# Designing a nanobody against phosphoribosyl-ATP pyrophosphatase

The target is phosphoribosyl-ATP pyrophosphatase from Actinomycetes.

Target sequence: MKTFESLFAELSEKAANQTPGSLTVDELGKGTHFIGKKIIEEAGETWIAAEYEGAERTAEEMSQLIYHLQVMMIDRGITLDDIYKNL

Starting nanobody, numbered sequentially rather than by an antibody scheme: QVQLVESGGGLVQAGASLRLSCAASGSISSSGIITMGWYRQAPGKQRELVAAIDMGTGNANYADSVKGRFTISRDRAKNMVYLQMNSLKPEDTAVYYCNFFQLTELSIENSWGQGTQVTVSS

In silico complex, binder last:
């Protein structure tokens, strides 16, 4: 089971290792504009799932949104502490 | 903050060699993981990984399209990374960007250079 913190640690390590074939490394390589488009896509899918597809699908889409938010955090050098101090 | 200065790009004929250099300066941690590498972006395409090296261990990764032709190396003391590009092909034509990634317990740094043009004529 992953948490927000353990997922972030995992993605940060993947980014640091620069492993070919990693989705995280691929998206970081494409850059901020690409990652930003993925965030918008996943947010839209979350909205549609909430309106029409039920709680299980909505949670799946929220998980994908969280994933891409964390990729953006890594892209911009934003840590968990940076997020939490604003909550 | 980390600043990156790339050099070594140019125009060459197919089959030639080039060597790219990148120097990192600024807030470089003595702890944690530091990986430097090269990405490239051809016109109309997404930027893609070419090669990366762990500055501490020297372990390197390569894209399949460059294996056997390109070699990444580092000078850890100078915080420099080099890309030796042999047997260049027109398909290698792109802007090559240096990347610096630093992960510590307290911080993440993900910095990009301005890019250097490599053009391989047929």
């Amino acid at each position: 089971m992953k948490t927000f913190e353990s997922l972030f640690a995992e993605l940060s390590e993947k980014a640091a290792n620069q492993t070919p074939g990693s989705l995280t490394v691929d998206e970081l390589g494409k850059g901020t504009h690409f990652i930003g488009k993925k965030i918008i896509e996943e947010a839209g899918e979350t909205w549609i799932a909430a309106e029409y597809e039920g709680a299980e699908r909505t949670a799946e889409e929220m998980s994908q949104l969280i994933y891409h938010l964390q990729v953006m955090m890594i892209d911009r050098g934003i840590t968990l502490d940076d997020i939490y101090k604003n909550l | 903050q980390v600043q990156l200065v790339e050099s070594g790009g140019g125009l060459v004929q197919a089959g030639a060699s080039l060597r790219l250099s990148c120097a990192a300066s600024g807030s470089i941690s003595s702890s944690g993981i530091i990986t430097m590498g090269w990405y490239r972006q051809a016109p109309g395409k997404q930027r893609e990984l070419v090669a990366a090296i762990d500055m501490g261990t020297g372990n390197a990764n390569y894209a399949d399209s460059v294996k056997g032709r390109f070699t990444i190396s580092r000078d850890r003391a100078k915080n420099m990374v080099y890309l030796q590009m042999n047997s260049l092909k027109p398909e290698d034509t792109a802007v090559y960007y240096c990347n610096f990634f630093q992960l510590t317990e307290l911080s993440i740094e993900n910095s990009w250079g301005q890019g250097t043009q490599v053009t391989v004529s047929s």

All structures and binding effects described here are predicted by computer, not measured in a laboratory.

## The CDR3 loop

What happens with Asn110→Ser in the binder's CDR3?

Result: The change is predicted to strongly destabilize the complex relative to the reference, meaning the best design so far, here the starting nanobody. Asn110 hydrogen-bonds to the backbone of target Asp75. Serine may be too short to reach it, though the design yields no reliable bound structure to check.

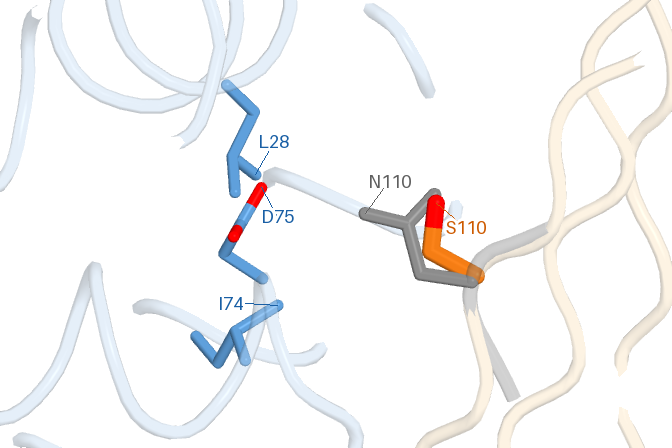
Asn110→Ser overlaid on the reference pose near target Leu28, Ile74 and Asp75, with the old side chain gray, the new one orange and target residues blue. Dashes in these pictures mark polar contacts in a single prediction; the text follows the consensus of the predictions, so the two can differ.

How does the binder respond to Leu106→Val?

Result: Predicted stability is essentially unchanged, and the reference stays. Leucine and the smaller valine both merely graze target Thr79, so there seems to be little packing to lose.

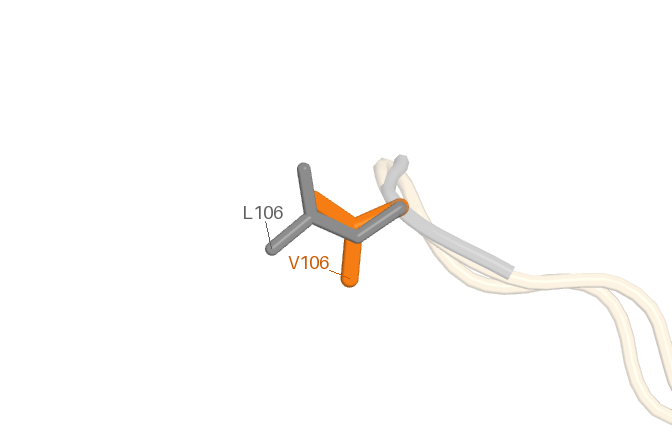
Leu106→Val, with no target residue close enough to draw.

What does Ile108→Trp do in the same loop?

Result: A large destabilization is predicted. Ile108 rests against target Phe8 and Gly77, whereas the tryptophan design cannot be placed with confidence. Glycine lets a neighbor approach the backbone closely, and a broad indole ring may not fit such a snug spot.

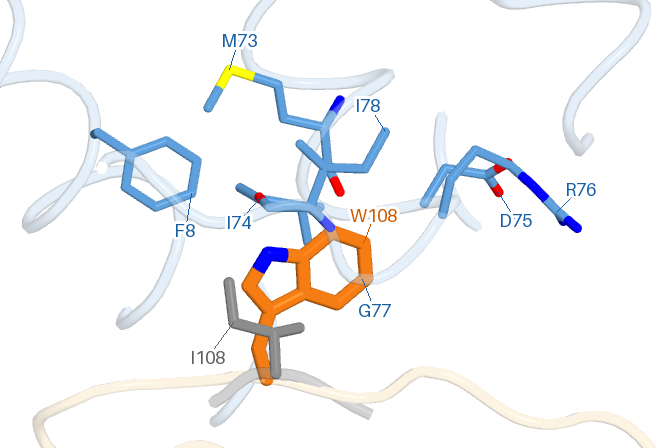
Ile108→Trp overlaid on the reference pose, among target residues including Phe8, Ile74 and Gly77.

## CDR1 and the end of a target helix

What comes of Ile33→His in the binder's CDR1?

Result: Histidine is predicted to destabilize the complex severely. Ile33 lies against target Ala16, near the end of a helix, and with histidine no dependable binding arrangement emerges. A rigid, polar ring may be a poor partner for alanine's methyl group.

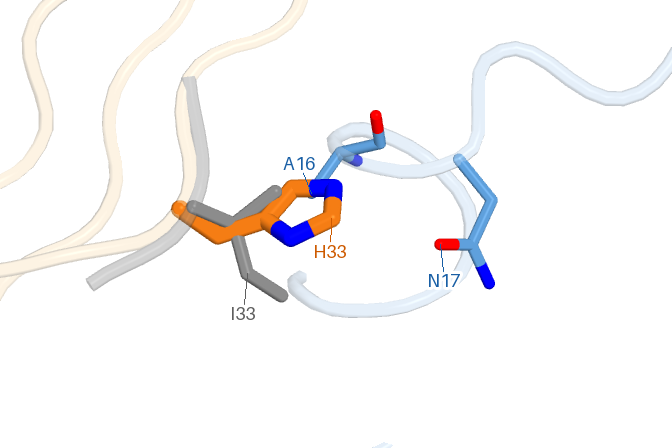
Ile33→His overlaid on the reference pose beside target Ala16 and Asn17.

How does a negative charge fare there, with Ile33→Glu?

Result: This change is predicted to destabilize the complex. Glutamate only brushes target Ala16, and binder Leu103 loses its packing on that alanine too. A carboxylate favors water, which may loosen the fit around this small nonpolar patch.

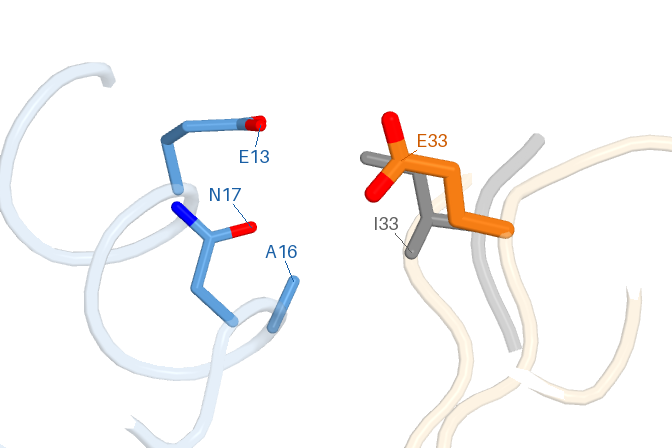
Ile33→Glu with target Glu13, Ala16 and Asn17.

And the shorter, neutral side chain of Ile33→Asn?

Result: The complex is predicted to be about as stable as before, so the reference keeps isoleucine. Asparagine gives up the packing on target Ala16 and makes no lasting contact. That packing therefore looks dispensable, and histidine and glutamate probably suffer from the bulk or charge they bring.

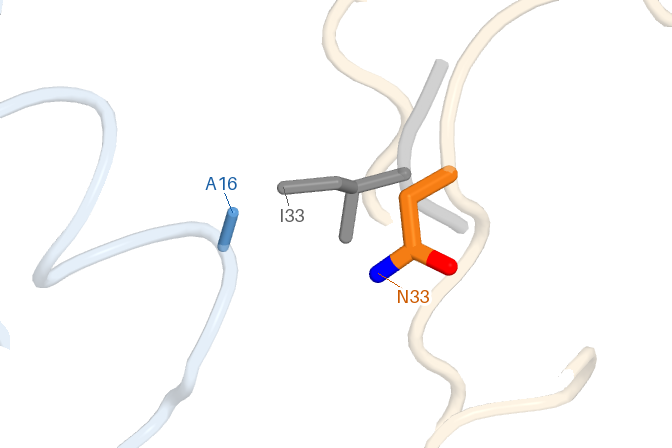
Ile33→Asn beside target Ala16.

What is the effect of Thr35→Asp, a little further along the binder?

Result: The prediction is a much less stable complex. Thr35 hydrogen-bonds to the backbone of target Ala16 and sits against target Gln18, while the aspartate design has no trustworthy pose. Aspartate lacks threonine's hydroxyl donor and methyl group, and its charge may be costly to bury.

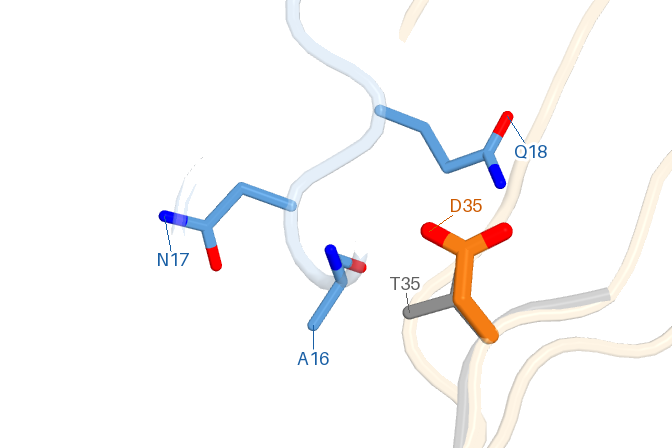
Thr35→Asp overlaid on the reference pose near target Ala16, Asn17 and Gln18.

## CDR3 along the same helix

What does an aromatic ring do in the binder change Leu103→Phe?

Result: It is predicted to sharply destabilize the complex. Leu103 nestles against target Ser12 and Ala16, one helical turn apart, but with phenylalanine the binder's placement becomes uncertain. These small residues may form a surface better matched to leucine than to a flat ring.

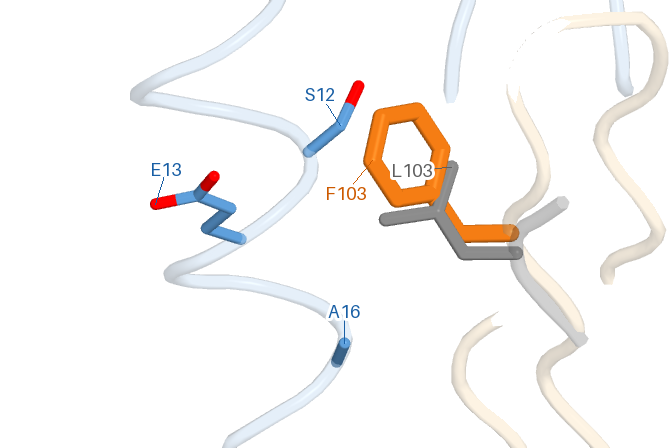
Leu103→Phe with target Ser12, Glu13 and Ala16.

What about Leu103→Tyr, whose ring carries a hydroxyl?

Result: Strong destabilization is again predicted. No convincing pose replaces leucine's fit against target Ser12 and Ala16. Since both aromatics fare badly, the ring's size or shape is the likely difficulty.

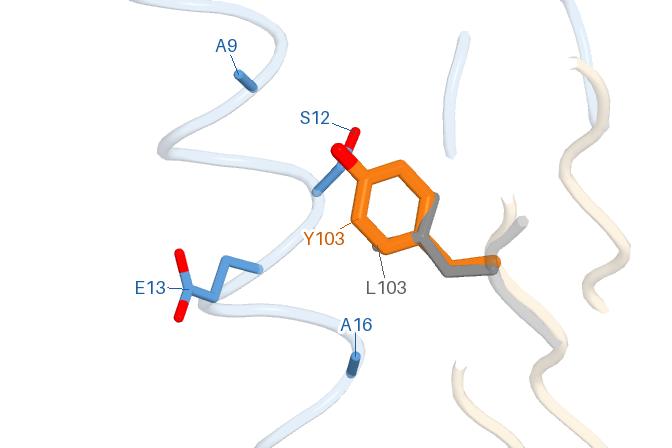
Leu103→Tyr with target Ala9, Ser12, Glu13 and Ala16.

## Across CDR1 and CDR3

How does Ser29→Leu in the binder's CDR1 play out?

Result: The change is predicted to stabilize the complex, and this design becomes the reference. Neither serine nor leucine keeps a contact with the target, so the contacts do not explain the gain. An effect on loop shape is one possibility.

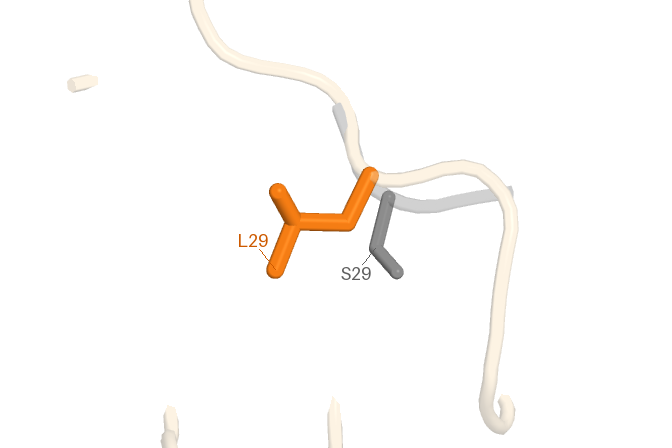
Ser29→Leu, with no target residue near enough to show.

With Leu29 in the binder, what does Ile33→Lys do?

Result: Lysine is predicted to greatly destabilize the complex. Isoleucine's packing on target Ala16 gives way to a binder with no reliable placement. In this version of the nanobody, a long, charged side chain seems hard to accommodate here.

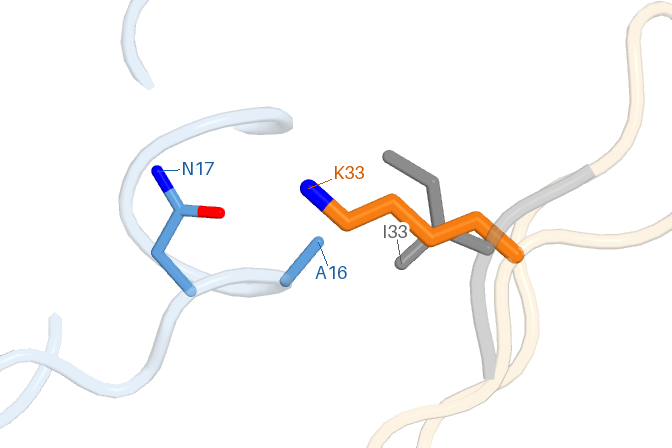
Ile33→Lys overlaid on the reference pose beside target Ala16 and Asn17.

What follows from adding a methyl group to CDR3 through Ser107→Thr?

Result: Destabilization is predicted. Ser107 lightly touches target Thr79, and threonine holds no steady contact. So faint a loss hardly explains the outcome, though threonine's branching could alter the loop's preferred shape.

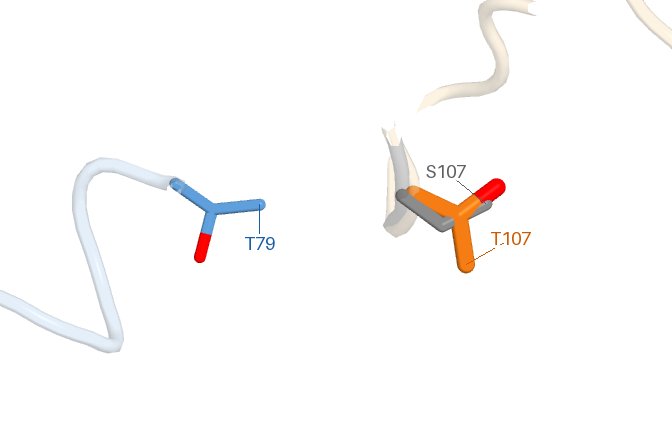
Ser107→Thr near target Thr79.

And Leu106→Thr, at the neighboring binder position?

Result: Threonine is predicted to stabilize the complex, and it joins Leu29 in the reference. Like leucine, it only skims target Thr79, so the contacts offer no explanation. The similarly shaped valine makes no difference in the starting design, hinting that polarity helps, although the two comparisons use different references.

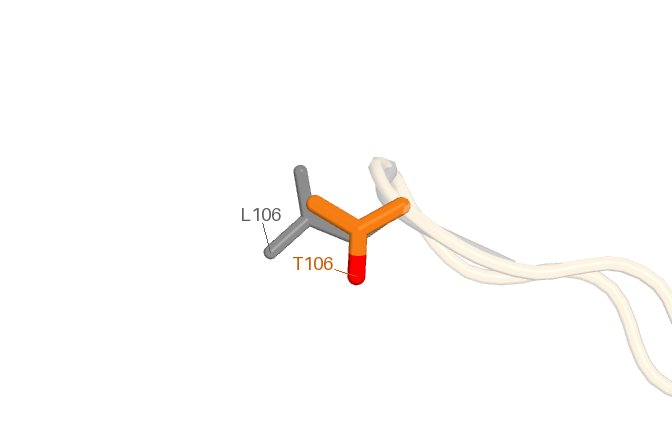
Leu106→Thr, with no target residue within drawing range.

How does Ile33→Lys behave in a binder carrying Leu29 and Thr106?

Result: It is predicted to destabilize the complex heavily. Lysine retains the packing on target Ala16 and hydrogen-bonds to target Asn17, while binder Gln46 gains a hydrogen bond to target Lys30. However, binder Arg47 trades its hydrogen bond to the backbone of target Gly29 for simple packing, and binder Asn110 loses its bond to the backbone of target Asp75. Those distant losses may outweigh the gains.

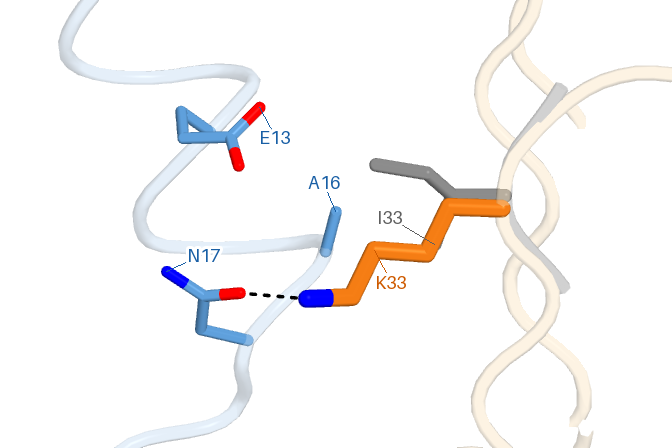
Ile33→Lys with target Glu13, Ala16 and Asn17.

What happens when Phe101→Ser puts a small polar residue into CDR3?

Result: The predicted destabilization is large. Phe101 spans target Ala15, Ala16 and Ile74, a nonpolar patch formed by separate helices. The serine design has no credible bound pose, probably because so small a side chain cannot cover that patch.

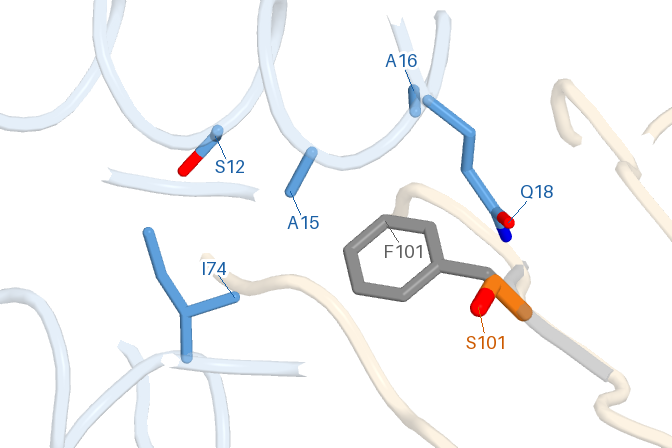
Phe101→Ser overlaid on the reference pose, with target residues including Ala15, Ala16 and Ile74.

What does the binder change Met36→Arg bring to CDR1?

Result: Arginine is predicted to stabilize the complex and is carried forward with Leu29 and Thr106. Neither methionine nor arginine steadily touches the target. Elsewhere, binder Ile108 gains packing on target Ile74, while binder Ile33 eases away from target Ala16. This suggests an indirect effect on how the nanobody sits.

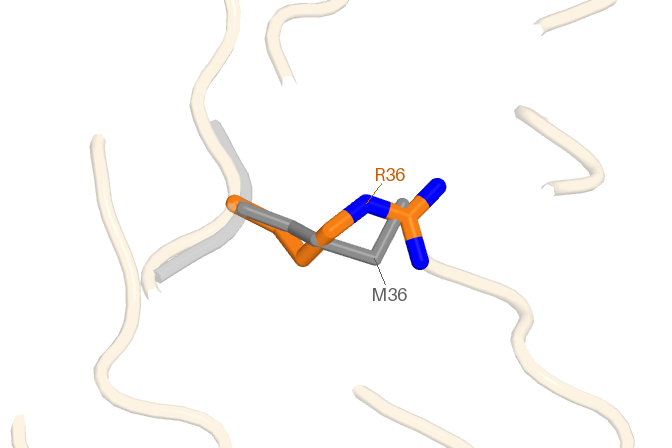
Met36→Arg, with no target residue close enough to appear.

## Around target Ala16

How does Leu103→Tyr fare now that the binder has Arg36?

Result: Tyrosine is predicted to destabilize the complex. It keeps leucine's packing on target Ser12 but not on Ala16, and binder Asn110 loses its hydrogen bond to the backbone of target Asp75. Making room for the ring may displace other parts of CDR3.

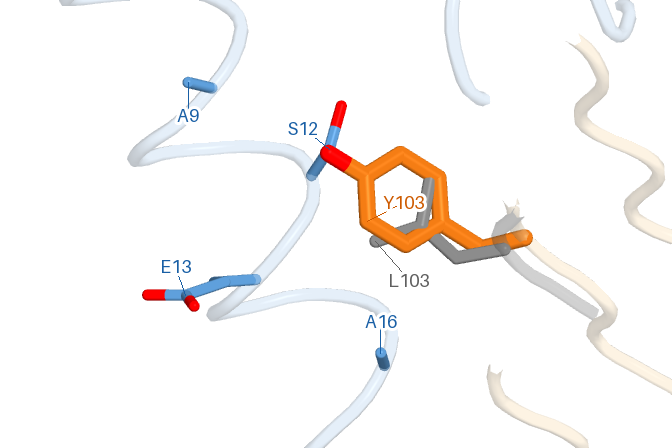
Leu103→Tyr beside target Ala9, Ser12, Glu13 and Ala16.

What does Ile33→Lys do in this same reference?

Result: Predicted stability stays about level, and isoleucine is retained. Ile33 now only grazes target Ala16, whereas lysine packs against it and hydrogen-bonds to target Asn17. Binder Tyr39 loses its packing on target Gln18, but binder Arg47 and Asn110 keep their bonds to the target backbone. Only Arg36 separates this design from the previous lysine design, so it appears to make lysine tolerable.

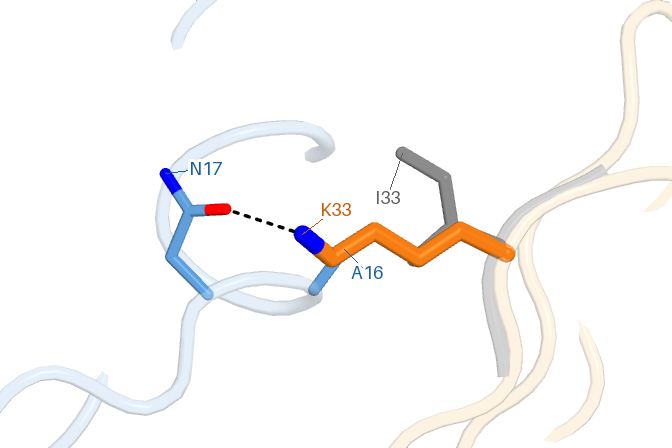
Ile33→Lys beside target Ala16 and Asn17.

## The whole interface

The best design combines Ser29→Leu, Met36→Arg and Leu106→Thr. Together they are predicted to greatly stabilize the complex relative to the start, and the interface is modelled with confidence.

Final sequence: QVQLVESGGGLVQAGASLRLSCAASGSILSSGIITRGWYRQAPGKQRELVAAIDMGTGNANYADSVKGRFTISRDRAKNMVYLQMNSLKPEDTAVYYCNFFQLTETSIENSWGQGTQVTVSS

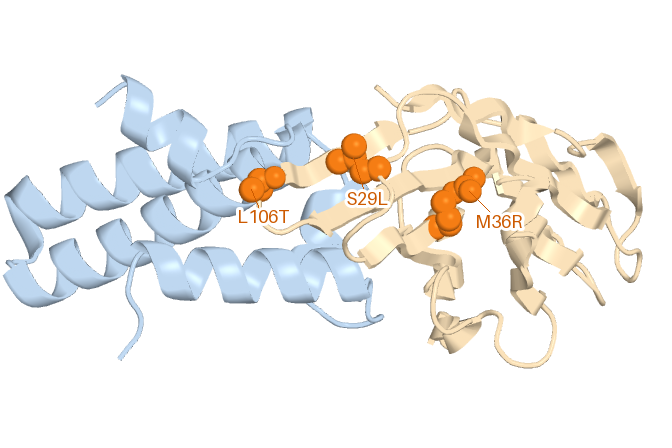
The final complex, with the target pale blue, the binder pale orange and the side chains that differ from the start as orange spheres.

## What this target wants from a binder

The predictions favor closely fitted nonpolar side chains in CDR3. Binder Phe101 supplies a large ring over target Ala15, Ala16 and Ile74. Branched aliphatic residues suit binder position 103, against target Ser12 and Ala16, and position 108, against target Phe8, Ile74 and Gly77.

They also favor neutral hydrogen-bonding partners for the target backbone: binder Thr35 for Ala16 and binder Asn110 for Asp75. Further modelled hydrogen bonds link binder Tyr39 and Asn99 to target Gln18, binder Asn61 to the backbone of target Asn17, and binder Arg47 to that of target Gly29. Binder Gln46, Leu49, Ala52 and Trp112 add packing. These further positions are never varied, so their preferences remain untested.

The changes to avoid, by these predictions, are aromatic rings at binder positions 103 and 108, serine at 101 or 110, aspartate at 35 and threonine at 107. Position 33 accepts isoleucine or asparagine, disfavors histidine and glutamate in the starting design, and tolerates lysine only once Arg36 is present. For added stability, the predictions favor keeping the central contacts while placing leucine at 29, arginine at 36 and threonine at 106, all binder positions with little or no direct contact with the target.